The target was an MSMEG_6728 family protein from Actinomycetes.

Target sequence: MQTFLPVPDLRASARALDSKRLGKQRIETLQIMRALTVPGYGWQHHPAVRMWRGYRPAVMAYQRETCDAWTDRGYADTCLEKTEAALALDPEDAAR

Starting nanobody, numbered sequentially along the chain: EVQLVESGGGLVQAGGSLRLSCVASGIDKMSSNMAWYRQPPGNERDWVATILSTTTKYADSVKGRFTVSRDNAKNTLYLQMNSLEPEDTATYYCWDYSRVIWGQGTLVTVSS

All structures and binding effects described here were computed, and none was measured.

## Variant 1: position 100

Swapping V to A at position 100, in CDR3, had a strongly negative predicted effect. The valine had rested against the target's P57 and M60, whereas the alanine variant could not be placed reliably on the target. A lone methyl group was probably too small to cover this nonpolar patch. The starting design remained the parent.

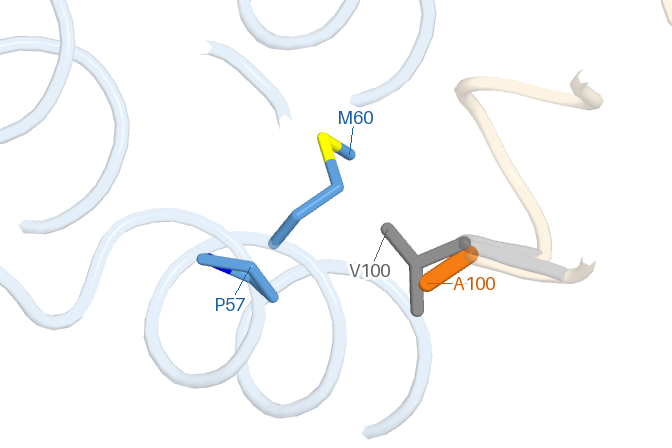
V to A at position 100, overlaid on the parent's pose near target P57 and M60, with the old side chain gray, the new one orange and target residues blue. These views use one predicted model apiece and draw its polar contacts as dashes; the description keeps to bonds found in a majority of the models.

## Variant 2: position 54

A swap of T to S at position 54, in CDR2, left predicted binding essentially unchanged. Neither residue made lasting contact with the target, so the lost methyl group probably had little to contribute. The swap was not kept.

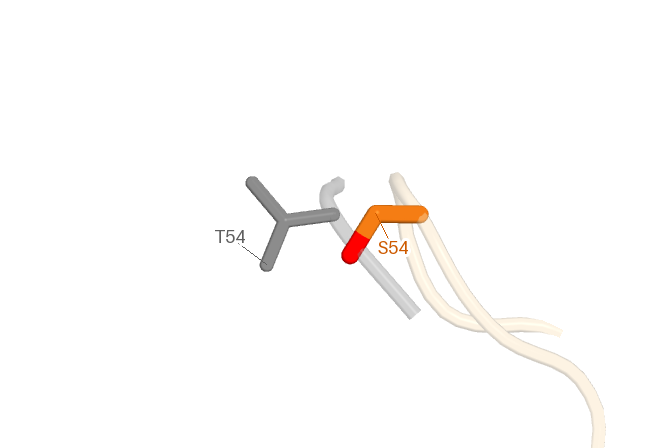
T to S at position 54, with no target residue near enough to draw.

## Variant 3: position 33

N to L at position 33, in CDR1, was predicted to stabilize the complex. The asparagine had touched and hydrogen-bonded to target E84. Leucine gave up that side-chain bond but lay against both E84 and L87, suggesting that this part of the helix favored a nonpolar partner.

The pose also shifted. Binder S31 gained a hydrogen bond to target R64, S32 met E81, and L52 met E84. Binder Y37 lost its bond to the P91 backbone, S98 lost its bond to E84, and Y97 left A88. The benefit may therefore have reflected the whole rearrangement. This variant became the parent.

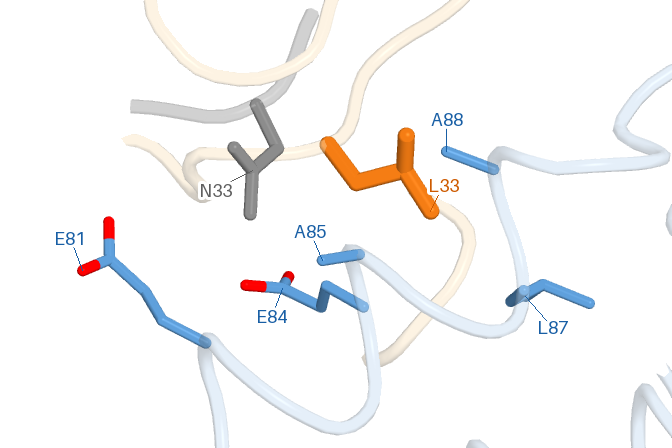
N to L at position 33, with target E81, E84, A85, L87 and A88.

## Variant 4: positions 31 and 52

S to N at position 31 was combined with L to I at position 52, and the predicted effect was strongly negative. In the parent, S31 in CDR1 had hydrogen-bonded to target R64, while L52 in CDR2 had covered E84, A85 and A88. No dependable binding arrangement emerged for the variant. Either a longer polar group or a change in branching could have spoiled the fit, and both swaps were dropped.

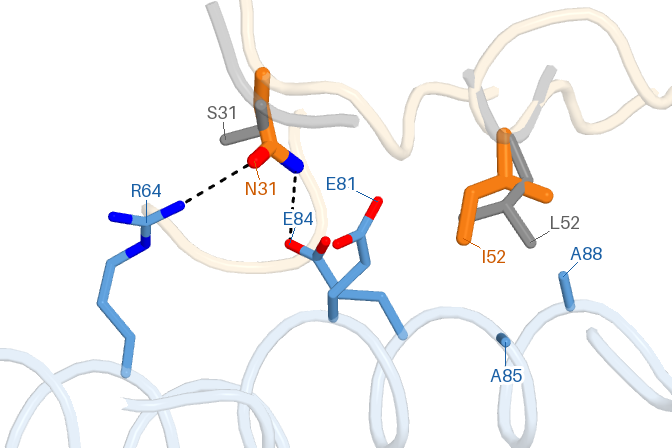
S to N at position 31 and L to I at position 52, with target R64, E81, E84, A85 and A88.

## Variant 5: position 50

The predicted effect of T to Y at position 50, in CDR2, was positive. Threonine had touched target P91, and tyrosine lay against A88 instead. Binder L52 gave up A88, and K57 lost its hydrogen bonds to the backbone of A88 and L89. A broad ring over the small alanine plausibly outweighed those losses. Y50 was carried forward in the new parent.

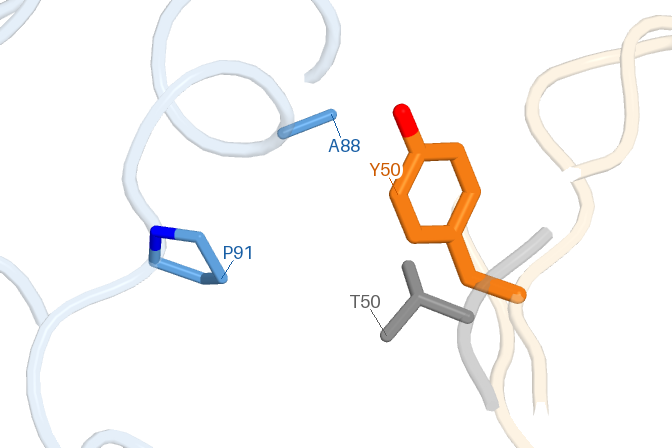
T to Y at position 50, with target A88 and P91.

## Variant 6: position 50

Swapping Y to H at position 50 made no appreciable difference to predicted binding. Histidine kept the contact with target A88, which suggested that a flat ring mattered more than tyrosine's particular size or hydroxyl. The parent retained Y50.

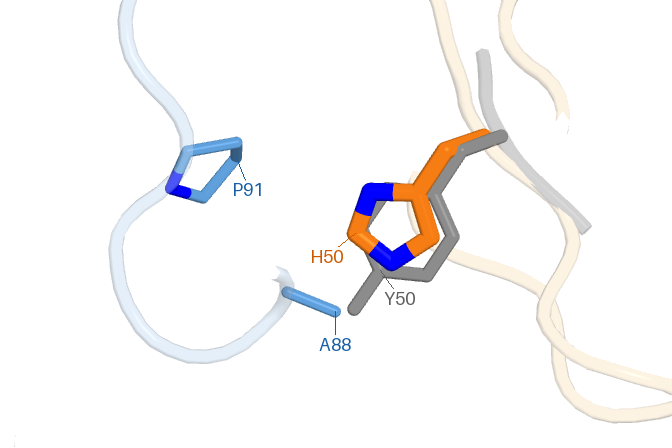
Y to H at position 50, with target A88 and P91.

## Variant 7: positions 32 and 52

S to E at position 32, together with L to R at position 52, was predicted to destabilize the complex severely. Binder S32 had touched target E81, and L52 had rested on E84 and A85. The variant's placement was uncertain. Glutamate may have been repelled by the acidic helix, and arginine may have fitted poorly in leucine's place, but their effects could not be separated. Neither was kept.

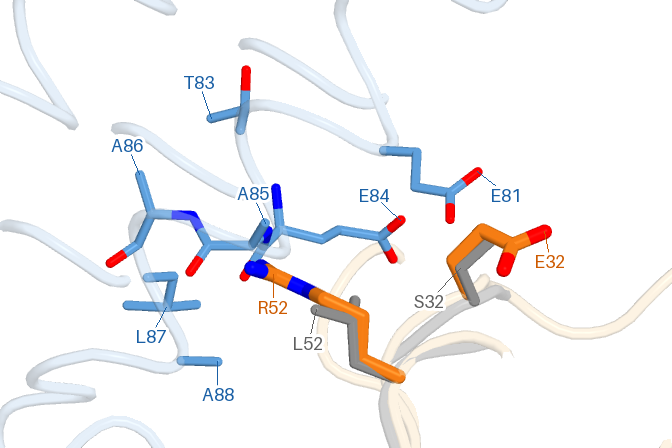
S to E at position 32 and L to R at position 52, overlaid on the parent's pose near target E81 and T83 through A88.

## Variant 8: positions 33 and 53

Pairing L to I at position 33 with S to A at position 53 had a large negative predicted effect. Binder L33 had contacted target E84, L87 and A88, with a backbone hydrogen bond to E84, while S53 in CDR2 had only grazed E81. The variant yielded no trustworthy pose. Position 33 was the more involved in the interface, but the contacts did not establish which swap was responsible. The parent stayed as it was.

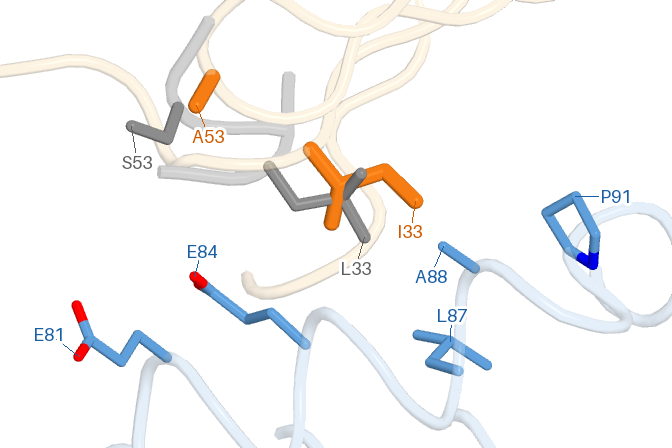
L to I at position 33 and S to A at position 53, with target E81, E84, L87, A88 and P91.

## Variant 9: position 95

W to F at position 95, in CDR3, was predicted to be roughly neutral. Tryptophan had reached A94 and A95 in the target's terminal loop, and phenylalanine touched only A95. The smaller ring apparently sufficed, though the parent kept W95.

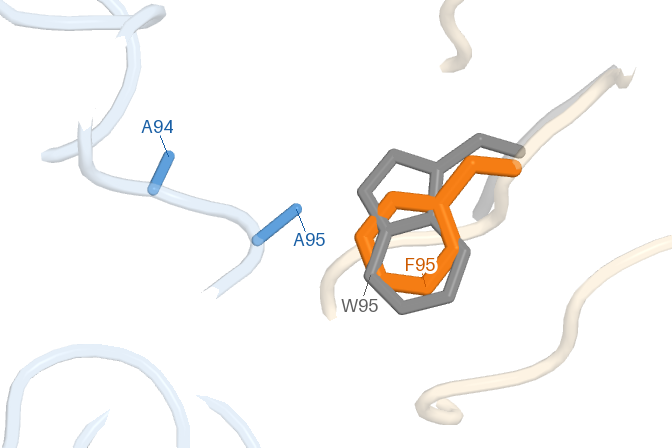
W to F at position 95, with target A94 and A95.

## Variant 10: position 99

With R to Y at position 99, in CDR3, the predicted effect was strongly negative. Arginine had lain against target R64 despite their shared positive charge. Tyrosine removed that pairing and still touched R64, while binder V100 gained contact with P57 and S32 lost E81. These changes did not readily explain so large a penalty, and R99 was retained.

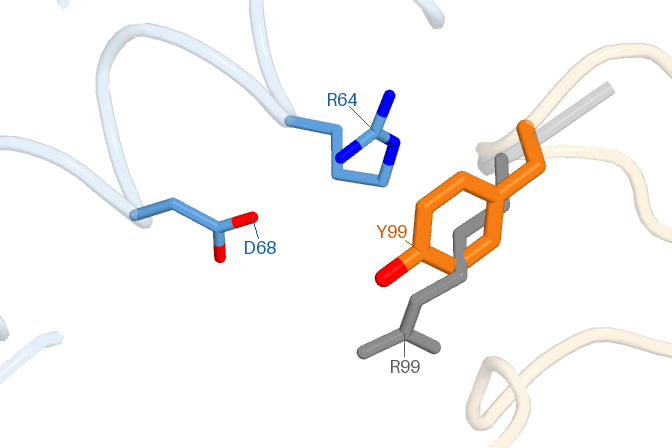
R to Y at position 99, with target R64 and D68.

## Variant 11: position 52

L to H at position 52 was predicted to destabilize the complex greatly. Leucine had contacted target E84 and A85, whereas histidine sat against A85 and A88. Binder S32 lost E81, and L33 lost both its packing and its backbone hydrogen bond with E84. New hydrogen bonds, from binder Y37 to the A94 backbone and from the S98 backbone to R64, did not compensate. The polar ring seemed to unseat neighboring CDR1 from the helix, and the swap was dropped.

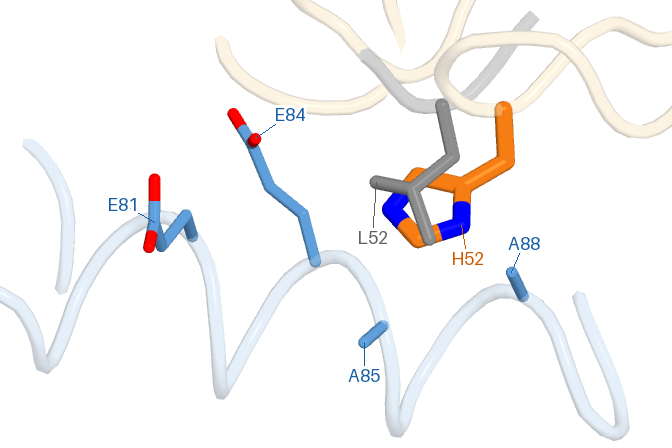
L to H at position 52, with target E81, E84, A85 and A88.

## Variant 12: position 54

T to S at position 54, now on the parent carrying L33 and Y50, again had a negligible predicted effect. The position still had no persistent target partner. Binder Y97 lost contact with target A94 at no evident cost. T54 stayed.

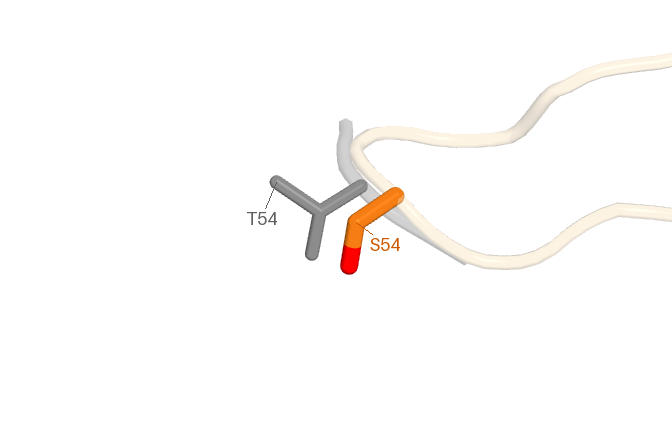
T to S at position 54, with no target residue within drawing range.

## Variant 13: positions 32 and 33

S to H at position 32 and L to V at position 33 were together predicted to stabilize the complex. Serine had touched only target E81. Histidine contacted E81 and E84, hydrogen-bonding to E84 through both side chain and backbone. Valine kept leucine's backbone bond to E84 and its contacts with E84 and A88, but no longer reached L87.

Binder S31 switched its hydrogen bond from R64 to E84, Y37 regained the P91 backbone, and framework E44 formed a salt bridge with target R96. Binder L52 left E84, and S98 left M60. Gathering CDR1's hydrogen-bond donors around the E84 carboxylate plausibly helped, although neither swap could be credited alone. Both passed into the new parent.

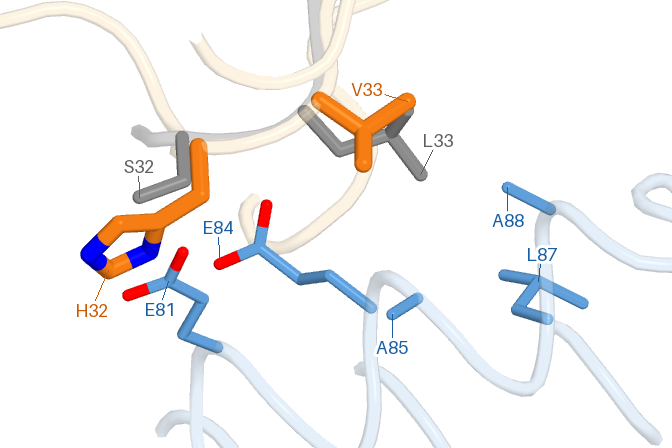
S to H at position 32 and L to V at position 33, with target E81, E84, A85, L87 and A88.

## Variant 14: position 100

The predicted effect of V to Q at position 100 was negative. Valine had covered target P57, M60 and A61, and glutamine missed A61. Framework W47 traded its packing against E92 for a backbone hydrogen bond to it. Taken with the alanine result, this suggested that the patch favored a compact hydrophobic group with enough bulk to fill it. V100 was retained.

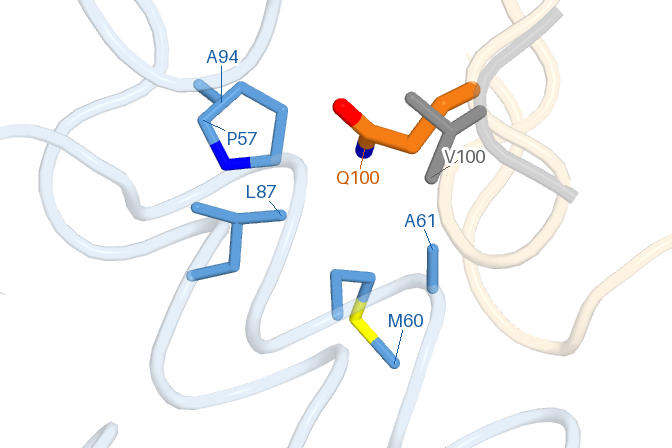
V to Q at position 100, with target P57, M60, A61, L87 and A94.

## Variant 15: position 97

Y to F at position 97, in CDR3, left the predicted stability about the same. Both rings lay against target L87, A88 and A94, and binder W47 added a backbone hydrogen bond to E92. The hydroxyl appeared dispensable on this nonpolar surface. The parent kept Y97.

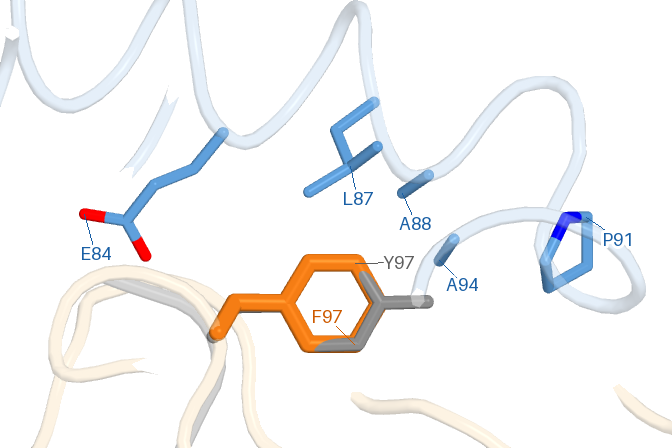
Y to F at position 97, with target E84, L87, A88, P91 and A94.

## Variant 16: positions 32 and 98

Combining H to V at position 32 with S to G at position 98 produced no clear predicted change. V32 preserved the contacts with target E81 and E84 and the backbone bond to E84, but the side-chain bond disappeared, as did the bond from binder S31 to E84. In CDR3, S98 had rested against R64 and E84, while glycine merely brushed these and M60. Unless the swaps offset each other, CDR1's backbone bonds and packing mattered more than its side-chain bonds. Neither swap was adopted.

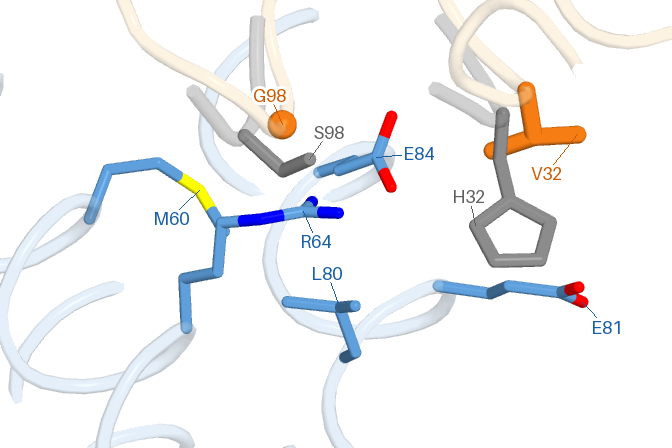
H to V at position 32 and S to G at position 98, with target M60, R64, L80, E81 and E84.

## Variant 17: position 98

S to D at position 98 had a sharply negative predicted effect. Serine had sat against target R64 and E84, and with aspartate no convincing bound pose was found. Although a carboxylate could in principle pair with R64, crowding and repulsion from E84 probably dominated, consistent with the apparent tolerance of glycine. S98 remained.

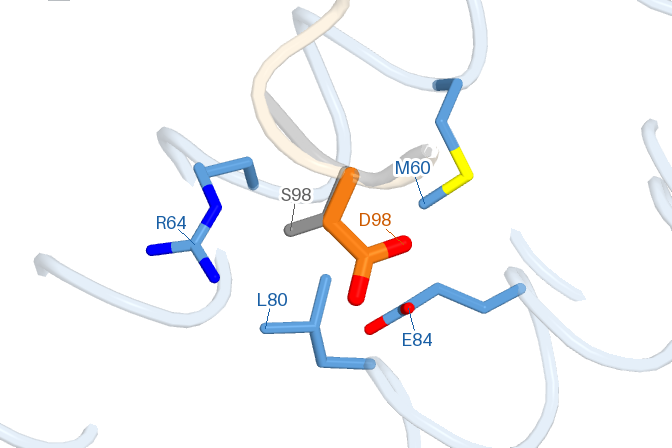
S to D at position 98, overlaid on the parent's pose near target M60, R64, L80 and E84.

## Variant 18: position 97

Swapping Y to I at position 97 was predicted to destabilize the complex substantially. Isoleucine kept target L87 and A88 but touched E84 in place of A94. Binder S31 lost its bond to E84, Y50 left P91, and V100 left M60, while Y37 gained A95 and S98 gained M60. Since phenylalanine had been tolerated, the site seemed to need the shape and reach of an aromatic ring. The swap was dropped.

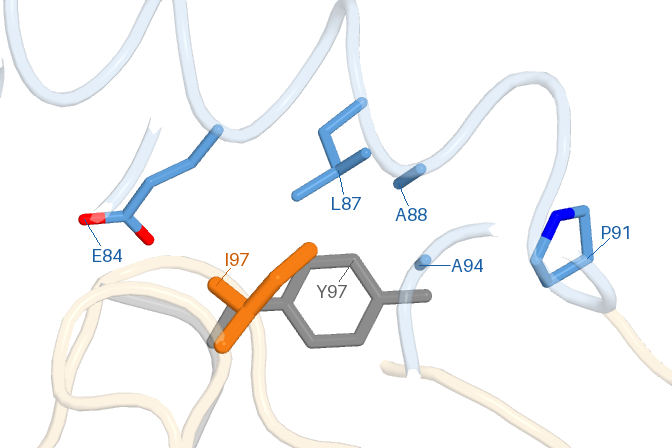
Y to I at position 97, with target E84, L87, A88, P91 and A94.

## Variant 19: position 52

On its own, L to R at position 52 had a negative predicted effect. Leucine had contacted target E81 and A85 in this parent, whereas arginine touched only A85 and formed no salt bridge with the nearby glutamates. As with histidine, a polar replacement seemed to fit the helix less well. The parent kept L52.

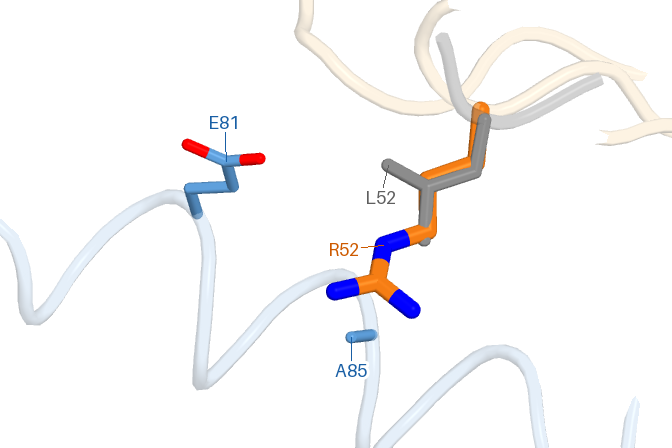
L to R at position 52, with target E81 and A85.

## The resulting design

Variant 13 was the best overall, with a confidently modelled interface and far better predicted binding than the start. Its net changes were S to H at position 32, N to V at position 33 and T to Y at position 50.

Final sequence: EVQLVESGGGLVQAGGSLRLSCVASGIDKMSHVMAWYRQPPGNERDWVAYILSTTTKYADSVKGRFTVSRDNAKNTLYLQMNSLEPEDTATYYCWDYSRVIWGQGTLVTVSS

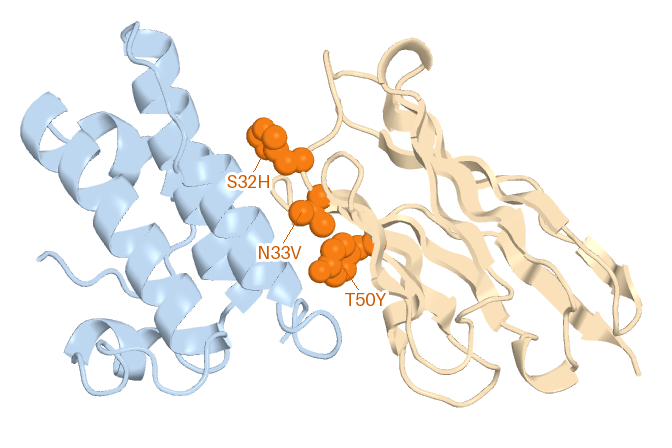
The final complex, with the target pale blue, the binder pale orange and side chains that differ from the start as orange spheres.

## What the predictions favored

The modelled interface centered on the target helix from E81 to A88. The predictions favored backbone hydrogen bonds to E84 from binder positions 32 and 33, with leucine or valine at 33, although a pair of swaps containing isoleucine there fared badly. They also favored leucine at 52 against A85, a ring at 50 over A88 (tyrosine or histidine), and an aromatic at 97 across L87, A88 and A94 (tyrosine or phenylalanine).

On the target's other helix, valine at binder position 100 best suited P57, M60 and A61. Position 98, beside R64 and E84, favored a small uncharged residue. Along the target's terminal loop, tryptophan or phenylalanine served at binder position 95, and framework Y37, W47 and E44 engaged P91, E92 and R96, though these framework residues were never varied.

The predictions argued against alanine or glutamine at binder position 100, isoleucine at 97, histidine or arginine at 52, and acidic side chains near target E84, most clearly at 98. They also disfavored tyrosine in place of binder R99, even though it removed an apparent charge conflict with target R64.